# Editing a nanobody against a DUF2493 domain-containing protein

The nanobody covered a mixed surface of its target, a DUF2493 domain-containing protein: a helix bearing histidines and aliphatic side chains, strands with both hydrophobic and charged residues, and neighbouring loops.

Target sequence: MRVAIIGSRSITMDAYEDMVRFIPRGASEIVSGGAEGADQLAAEYARRASLPLKVFRPDYTRGGKSAPLQRNIQIVRYSDYVLALWDGRSRGTAHVIHHCIQEYTPIHVLIIRDGKLAETLFGQEDGHLLCPSAE

Starting nanobody: QVQLVESGGGLVQSGDSLRLSCTASGRTAGILRMGWYRQAPGKRRELVADILIGGSAYYADSVKGRFTISRDNTKDTVYLQMNSLKPEDTAVYYCNALDLLGFEEYWGKGTQVTVSS

Predicted complex (target, then binder):
């Protein structure tokens, strides 16, 4: 299972232990955007778990200002499951969540406030994760 | 496809309270975040508070401890309880909603809050 771990640039290592609890057991490859924040937690998990890390970087020569959004689409299409660490505000992470919904890609969203898990959205259900999970 | 209608604004004295509401209508199933921005004359629009569908709230430092945001998901309505109002709180207050299904952000027309000394 290819697991993307992505999210806001504001996410710090304080969220690492919370994040690990939500990584599927069948993860065989970690996928990242290579940015700061949540993407650094993805790299650290892949290192500690001795899993391959696949990094998708924006290609500004082809995409210009839309390169990060196009990279997000590549991540969603490559991955079997998306774990998103979101500060509730960043639009880049909101774009990934939206694209997962549109393409029926399984996603779990961890809302991180002050370095800690505050709530979760689109929890584990059989089939599609289109309905928000309320805490 | 989403419409936001604010209510509850008005003229009050310093130290008073007001409660704003904003109701979303239309294709509301994808609305994850609702909140309030404000804009005083000659100033930039600023975030006051927002709340996610699960209840996680954020407040600007200038309103912490005085304002409380809440949300009724069965009515697609967000509330802002504004206590201990100050003249500096005078602004047009705008409802905002983030729809993740359509990847759209929606704005209300605004409601005036005026706090006299």
């Amino acid at each position: 299972m290819r697991v993307a771990i992505i999210g806001s640039r504001s996410i710090t290592m304080d969220a690492y232990e919370d994040m690990v609890r939500f990584i599927p057991r069948g993860a065989s490859e970690i996928v990242s955007g290579g940015a700061e924040g949540a993407d650094q937690l993805a790299a650290e998990y892949a290192r500690r778990a001795s899993l391959p890390l696949k990094v998708f970087r924006p290609d500004y020569t082809r995409g210009g200002k839309s390169a990060p959004l196009q990279r997000n689409i590549q991540i969603v299409r490559y991955s079997d499951y998306v774990l998103a660490l979101w500060d509730g505000r960043s639009r880049g992470t909101a774009h990934v969540i939206h694209h997962c919904i549109q393409e029926y890609t399984p996603i779990h969203v961890l809302i991180i406030r002050d370095g800690k898990l505050a709530e979760t959205l689109f929890g584990q259900e059989d089939g599609h994760l289109l309905c928000p999970s309320a805490e | 496809q989403v419409q936001l209608v604010e209510s509850g604004g008005g003229l009050v004295q310093s130290g008073d309270s007001l409660r704003l509401s904003c109701t979303a209508s239309g294709r509301t199933a994808g609305i994850l975040r609702m909140g309030w921005y404000r804009q005083a004359p000659g100033k930039r629009r600023e975030l006051v508070a927002d709340i996610l569908i699960g209840g996680s709230a954020y407040y600007a430092d200038s309103v912490k401890g005085r304002f409380t945001i809440s949300r009724d998901n069965t009515k697609d309505t967000v509330y802002l309880q504004m206590n201990s109002l100050k003249p500096e709180d005078t602004a047009v207050y705008y409802c905002n909603a983030l729809d993740l299904l359509g990847f759209e952000e929606y704005w209300g027309k605004g409601t005036q809050v005026t706090v006299s000394s």

Numbering runs sequentially along each chain and follows no antibody scheme. All structures and binding effects here were predicted by computation, and none was measured in a laboratory.

Initially, the binder's CDR1 loop rested on target Trp86 and Leu121, CDR2 engaged target Arg89, Arg113 and Glu119, and CDR3 lay along the helix. Each trial edited the incumbent, the best design so far.

## Trial 1: Y58G

Tyr58 in CDR2 only grazed target Arg89 and Arg113. The verdict on Y58G was improved predicted binding, and the edit was kept.

Gly58 remained marginal, but binder Leu47 now packed against target Arg89, and binder Ser56 gained a hydrogen bond to target Glu119. Removing the ring probably let these neighbours settle closer.

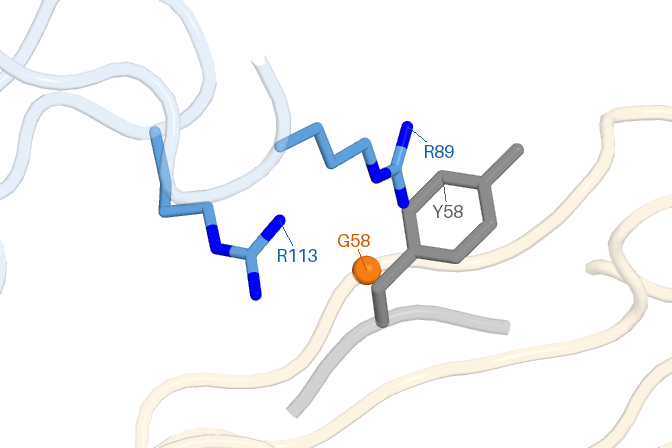
Y58G, with the old side chain in gray, the new residue in orange, and target Arg89 and Arg113 in blue. The close-ups each come from a single predicted structure, whose polar contacts are dashed; the text counts only contacts that most of the models share.

## Trial 2: L98Y

Leu98 in CDR3 rested against target Trp86. The L98Y variant lost much of its predicted affinity and was discarded.

Tyr98 met target Ala94 instead, and binder Leu101 lost its backbone hydrogen bond to target Gln102. The ring may have been too large for the space beside the tryptophan.

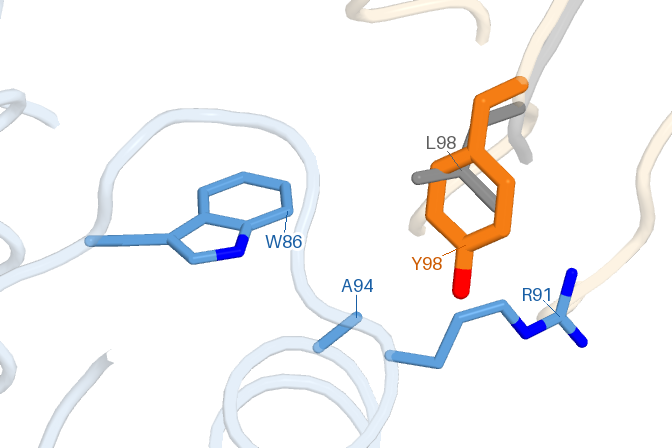
L98Y with target Trp86, Arg91 and Ala94.

## Trial 3: A57D

Ala57 in CDR2 lightly touched target Arg113. As for A57D, the binder was predicted to hold the target about as tightly as the incumbent, which stayed.

Asp57 formed no salt bridge with that arginine, suggesting that opposite charges need suitable geometry as well as proximity.

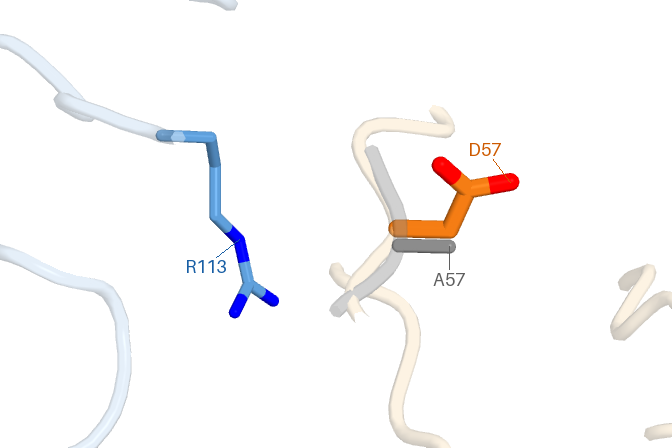
A57D with target Arg113.

## Trial 4: A29M and L52I

Ala29 in CDR1 had no lasting target contact, while Leu52 in CDR2 lay against target Gly88 and Ile111. The binder with A29M and L52I was expected to bind more avidly, and became the incumbent.

Met29 brushed target Leu130, Ile52 packed against target Ile111 and Glu119, and binder Ser56 gained a backbone hydrogen bond to target Arg113. Isoleucine's preference for extended backbones may have helped, but this trial alone could not apportion credit.

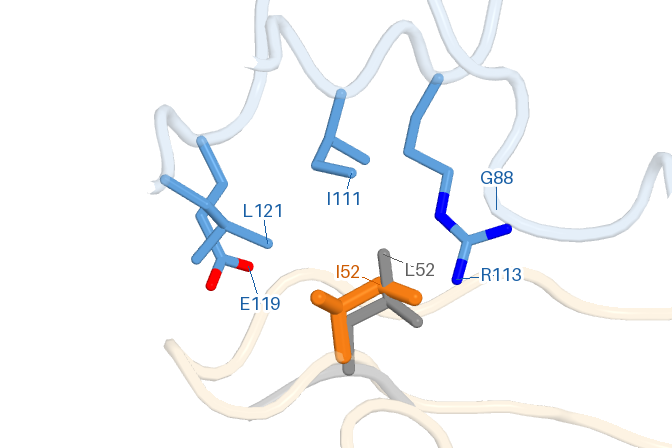
L52I with target Gly88, Ile111, Arg113 and Glu119.

## Trial 5: G55Y and G58S

In CDR2, Gly55 made a backbone hydrogen bond to target Glu119, and Gly58 grazed target Arg89 and Arg113. The result of G55Y with G58S was far poorer predicted binding, so neither was kept.

Ser58 hydrogen-bonded to target Arg89 and leaned on Arg113, but Tyr55 lost the backbone bond. Binder Asp50 also lost its packing against target Arg89, and binder Ser56 its backbone bond to target Arg113. Replacing either glycine could have distorted the loop.

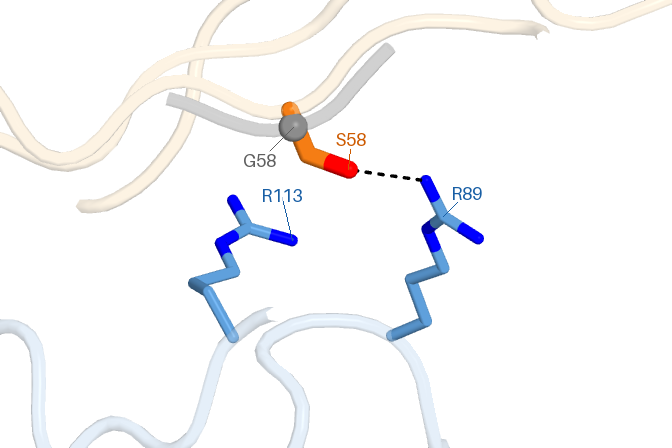
G58S with target Arg89 and Arg113.

## Trial 6: M29A

Binder Met29 just reached target Leu130. The M29A variant roughly kept its predicted affinity, and the incumbent retained methionine.

Ala29 made no stable contact. Since this reversal cost little, L52I probably supplied the gain in trial 4.

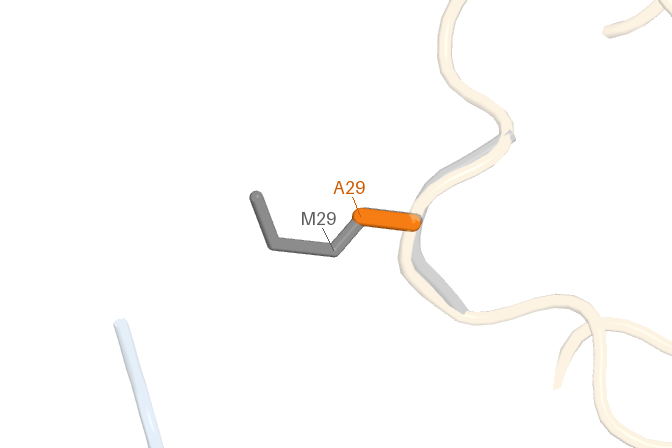
M29A, with no target residue near enough to draw.

## Trial 7: L100Y and L101F

In CDR3, Leu100 packed against target Ala94 and Ile97. Both leucines made backbone hydrogen bonds to target His98, and Leu101 also to target Gln102. With L100Y and L101F, the binder was predicted to hold the target more loosely, and the pair was dropped.

Tyr100 shifted to target Ile101 and Phe122. The bonds to His98 survived, but that to Gln102 did not. One or both rings probably fitted the helix poorly.

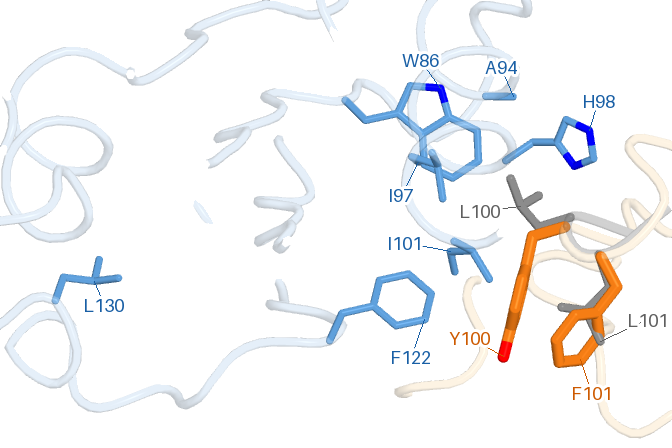
L100Y and L101F with target Ala94, Ile97, His98, Ile101 and Phe122.

## Trial 8: L100I

Binder Leu100, in contact with target Ala94, Ile97 and His98, was next changed alone. The binder with L100I was expected to bind more avidly than the incumbent, and replaced it.

Ile100 kept those contacts and added packing against target His98 and Ile101. Branching nearer the backbone apparently suited the helix, outweighing the loss of binder Leu101's backbone bond to target Gln102.

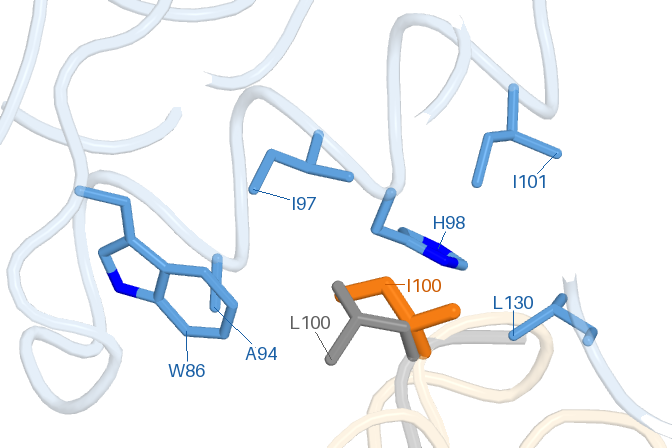
L100I with target Ala94, Ile97, His98 and Ile101.

## Trial 9: G30A and G58Q

Gly30 in CDR1 skimmed target Leu130, as binder Gly58 did target Arg89 and Arg113. The verdict on G30A with G58Q was much poorer predicted binding, and the incumbent stood.

Ala30 had no lasting contact, while Gln58 lay against target Arg113. Binder Leu32 and Asp50 lost packing against target Leu130 and Arg89 respectively, and binder Gly55 lost its backbone bond to target Glu119. Crowding at binder position 58 would fit trials 1 and 5 too, although G30A may have contributed.

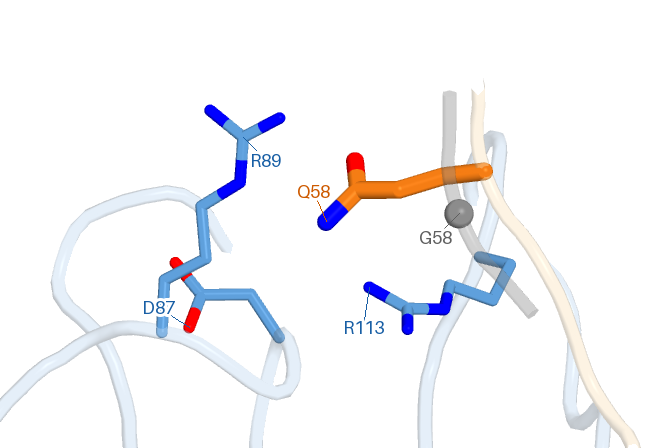
G58Q with target Asp87, Arg89 and Arg113.

## Trial 10: Y59L and F103L

Tyr59 in CDR2 brushed target Arg89, and Phe103 in CDR3 covered target Arg91, Ala94, His95 and His98. The variant with Y59L and F103L had about the same predicted affinity and was not adopted.

Leu59 stayed peripheral, and Leu103 retained the helix contacts except Arg91. Leucine seemed an adequate substitute for the ring, though the edits could have offset each other.

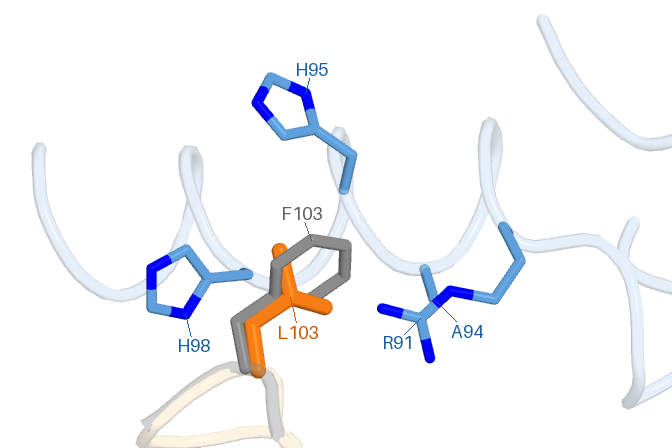
F103L with target Arg91, Ala94, His95 and His98.

## Trial 11: L98R

Binder Leu98 still sat against target Trp86. In the case of L98R, the binder was predicted to hold the target far more loosely, and leucine stayed.

The variant could not be placed reliably, so its contacts were unknown. Together with L98Y, this suggested a snug hydrophobic site that accommodated neither a bulky ring nor a long, charged chain.

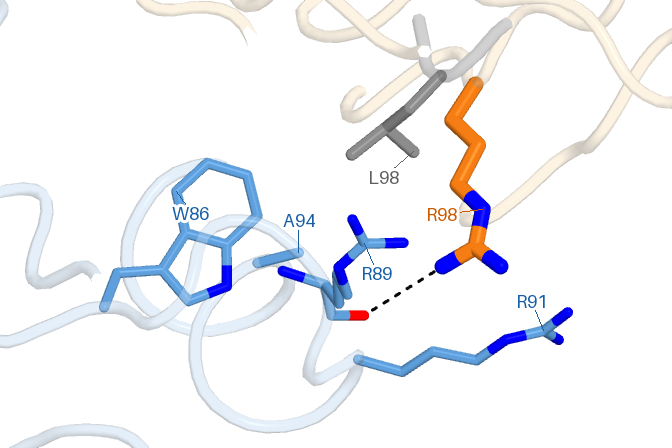
L98R with target Trp86, Arg89, Arg91 and Ala94.

## Trial 12: M29W

In this incumbent, Met29 rested on target Pro132. The binder with M29W was expected to bind about as avidly, and the edit was not kept.

Trp29 covered target Cys131 and Pro132, while binder Leu32 lost its packing against target Leu130. The changes may have cancelled, or this edge may have mattered little.

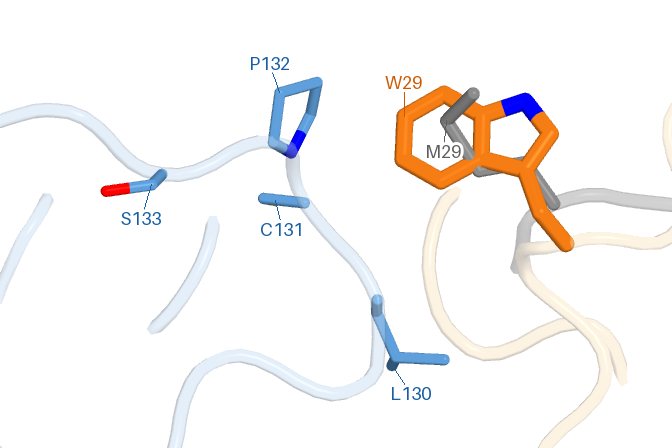
M29W with target Leu130, Cys131 and Pro132.

## Trial 13: I53L

Ile53 in CDR2 lay against target Leu129 and Leu130. The result of I53L was essentially unaffected predicted binding, so isoleucine remained.

Leu53 kept both partners, and binder Leu101 regained its backbone bond to target Gln102. The target's loop apparently accepted either hydrophobic isomer.

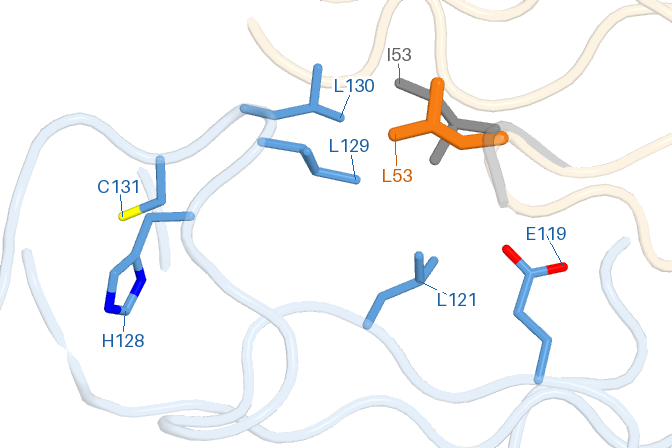
I53L with target Leu121, Leu129 and Leu130.

## Trial 14: M29V

Binder Met29, lying on target Pro132, was shortened to valine. The M29V variant roughly kept its predicted affinity without displacing the incumbent.

Val29 only skimmed target Leu130, Cys131 and Pro132, so close packing there seemed dispensable.

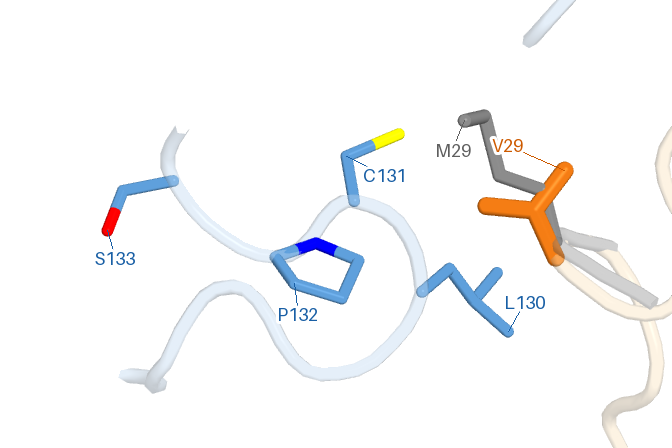
M29V with target Leu130, Cys131 and Pro132.

## Trial 15: M29A

Alanine was tried again, now in a binder carrying Ile100, whose Met29 contacted target Pro132. With M29A, the binder was predicted to hold the target much like the incumbent, which stayed.

Ala29 grazed target Leu129 and Leu130, and binder Leu32 lost its packing against the latter. Side-chain size again appeared unimportant here.

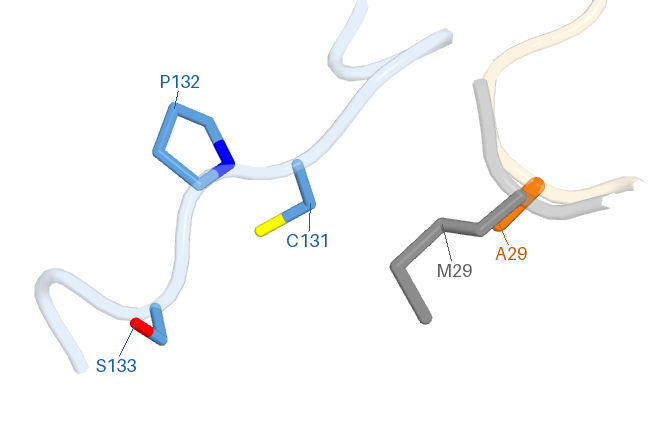
M29A with target Cys131, Pro132 and Ser133.

## Trial 16: L32F

Leu32 in CDR1 nestled among target Trp86, Leu121 and Leu130. The binder with L32F was expected to bind less avidly and was set aside.

Phe32 kept target Leu121 and reached Phe122, but left Trp86 and Leu130. Binder Ile100 also lost packing against target His98 and Ile101, suggesting that the larger ring disturbed the seating of CDR3.

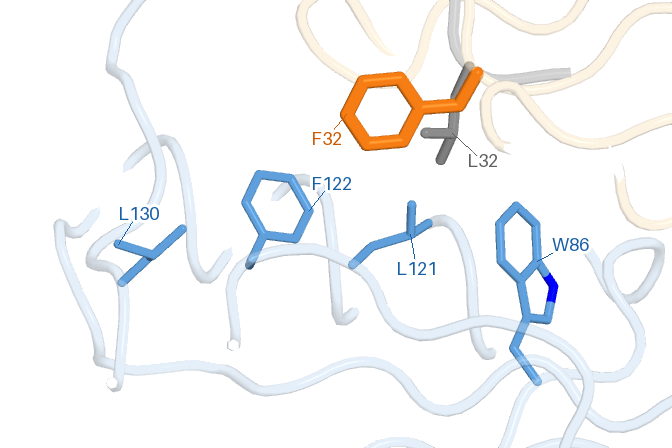
L32F with target Trp86, Leu121, Phe122 and Leu130.

## Trial 17: S56D and I100V

Ser56 in CDR2 touched target Ala118 and hydrogen-bonded to target Arg113 and Glu119, while binder Ile100 spanned target Ala94, Ile97, His98 and Ile101. The verdict on S56D with I100V was far poorer predicted binding, and both were discarded.

Asp56 formed a salt bridge with target Arg113 but brought its negative charge near Glu119. Val100 kept its backbone bond to target His98 but packed only against Ile97. Binder Gly55 lost its bond to target Glu119, and binder Lys64 its salt bridge with target Asp114. Repulsion, reduced packing or both could have been responsible.

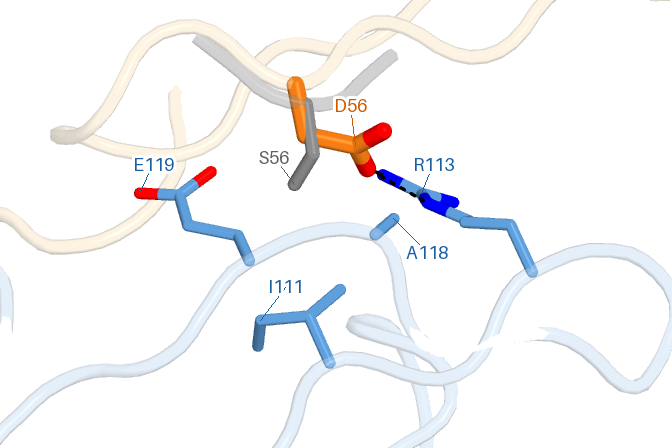
S56D with target Arg113, Ala118 and Glu119.

## Trial 18: F103T

Binder Phe103 lay across target Arg91, Ala94, His95 and His98. The F103T variant lost predicted affinity, so phenylalanine remained.

Thr103 packed only against target His98. Unlike leucine, threonine was probably too short and polar to cover this face of the helix.

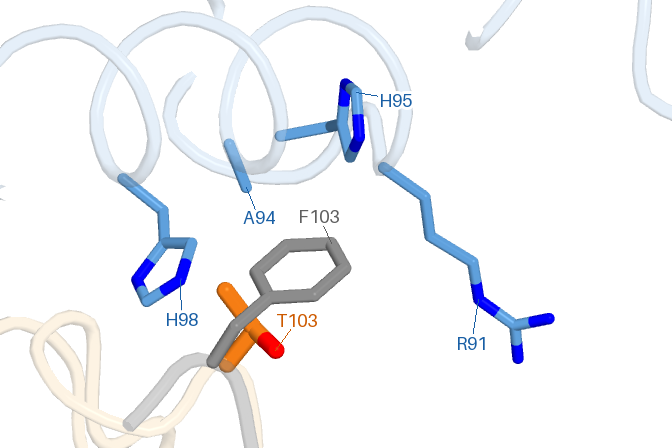
F103T with target Arg91, Ala94, His95 and His98.

## The final design and the target's preferences

The best design emerged from trial 8 and carried A29M, L52I, Y58G and L100I. Its predicted binding was far better than the starting nanobody's, and its interface was modelled with confidence.

Final nanobody: QVQLVESGGGLVQSGDSLRLSCTASGRTMGILRMGWYRQAPGKRRELVADIIIGGSAGYADSVKGRFTISRDNTKDTVYLQMNSLKPEDTAVYYCNALDILGFEEYWGKGTQVTVSS

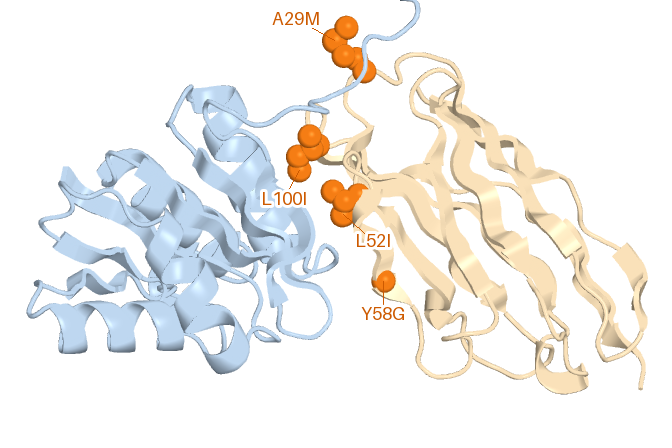
The final complex, with the target in pale blue, the binder in pale orange and side chains differing from the start as orange spheres.

Around target Trp86 and the helix, the predictions favored closely fitting hydrophobic side chains: leucine at binder positions 32 and 98, isoleucine at 100, and phenylalanine, or perhaps leucine, at 103. They disfavored aromatic rings at 32 and 98, arginine at 98 and threonine at 103.

Along the target's strands and charged patch, they favored isoleucine at binder position 52 and glycine at 58. These accompanied salt bridges from binder Asp50 to target Arg89 and Arg113, and backbone hydrogen bonds from binder Gly54, Gly55 and Ser56 to target Glu119. Paired edits argued more tentatively against bulk at binder position 55, negative charge at 56, and tyrosine or valine at 100. Binder position 29 tolerated every size tried, and 53 accepted either isomer. Overall, the predictions favored a snug hydrophobic fit at the helix and an uncrowded CDR2 with its hydrogen bonds intact.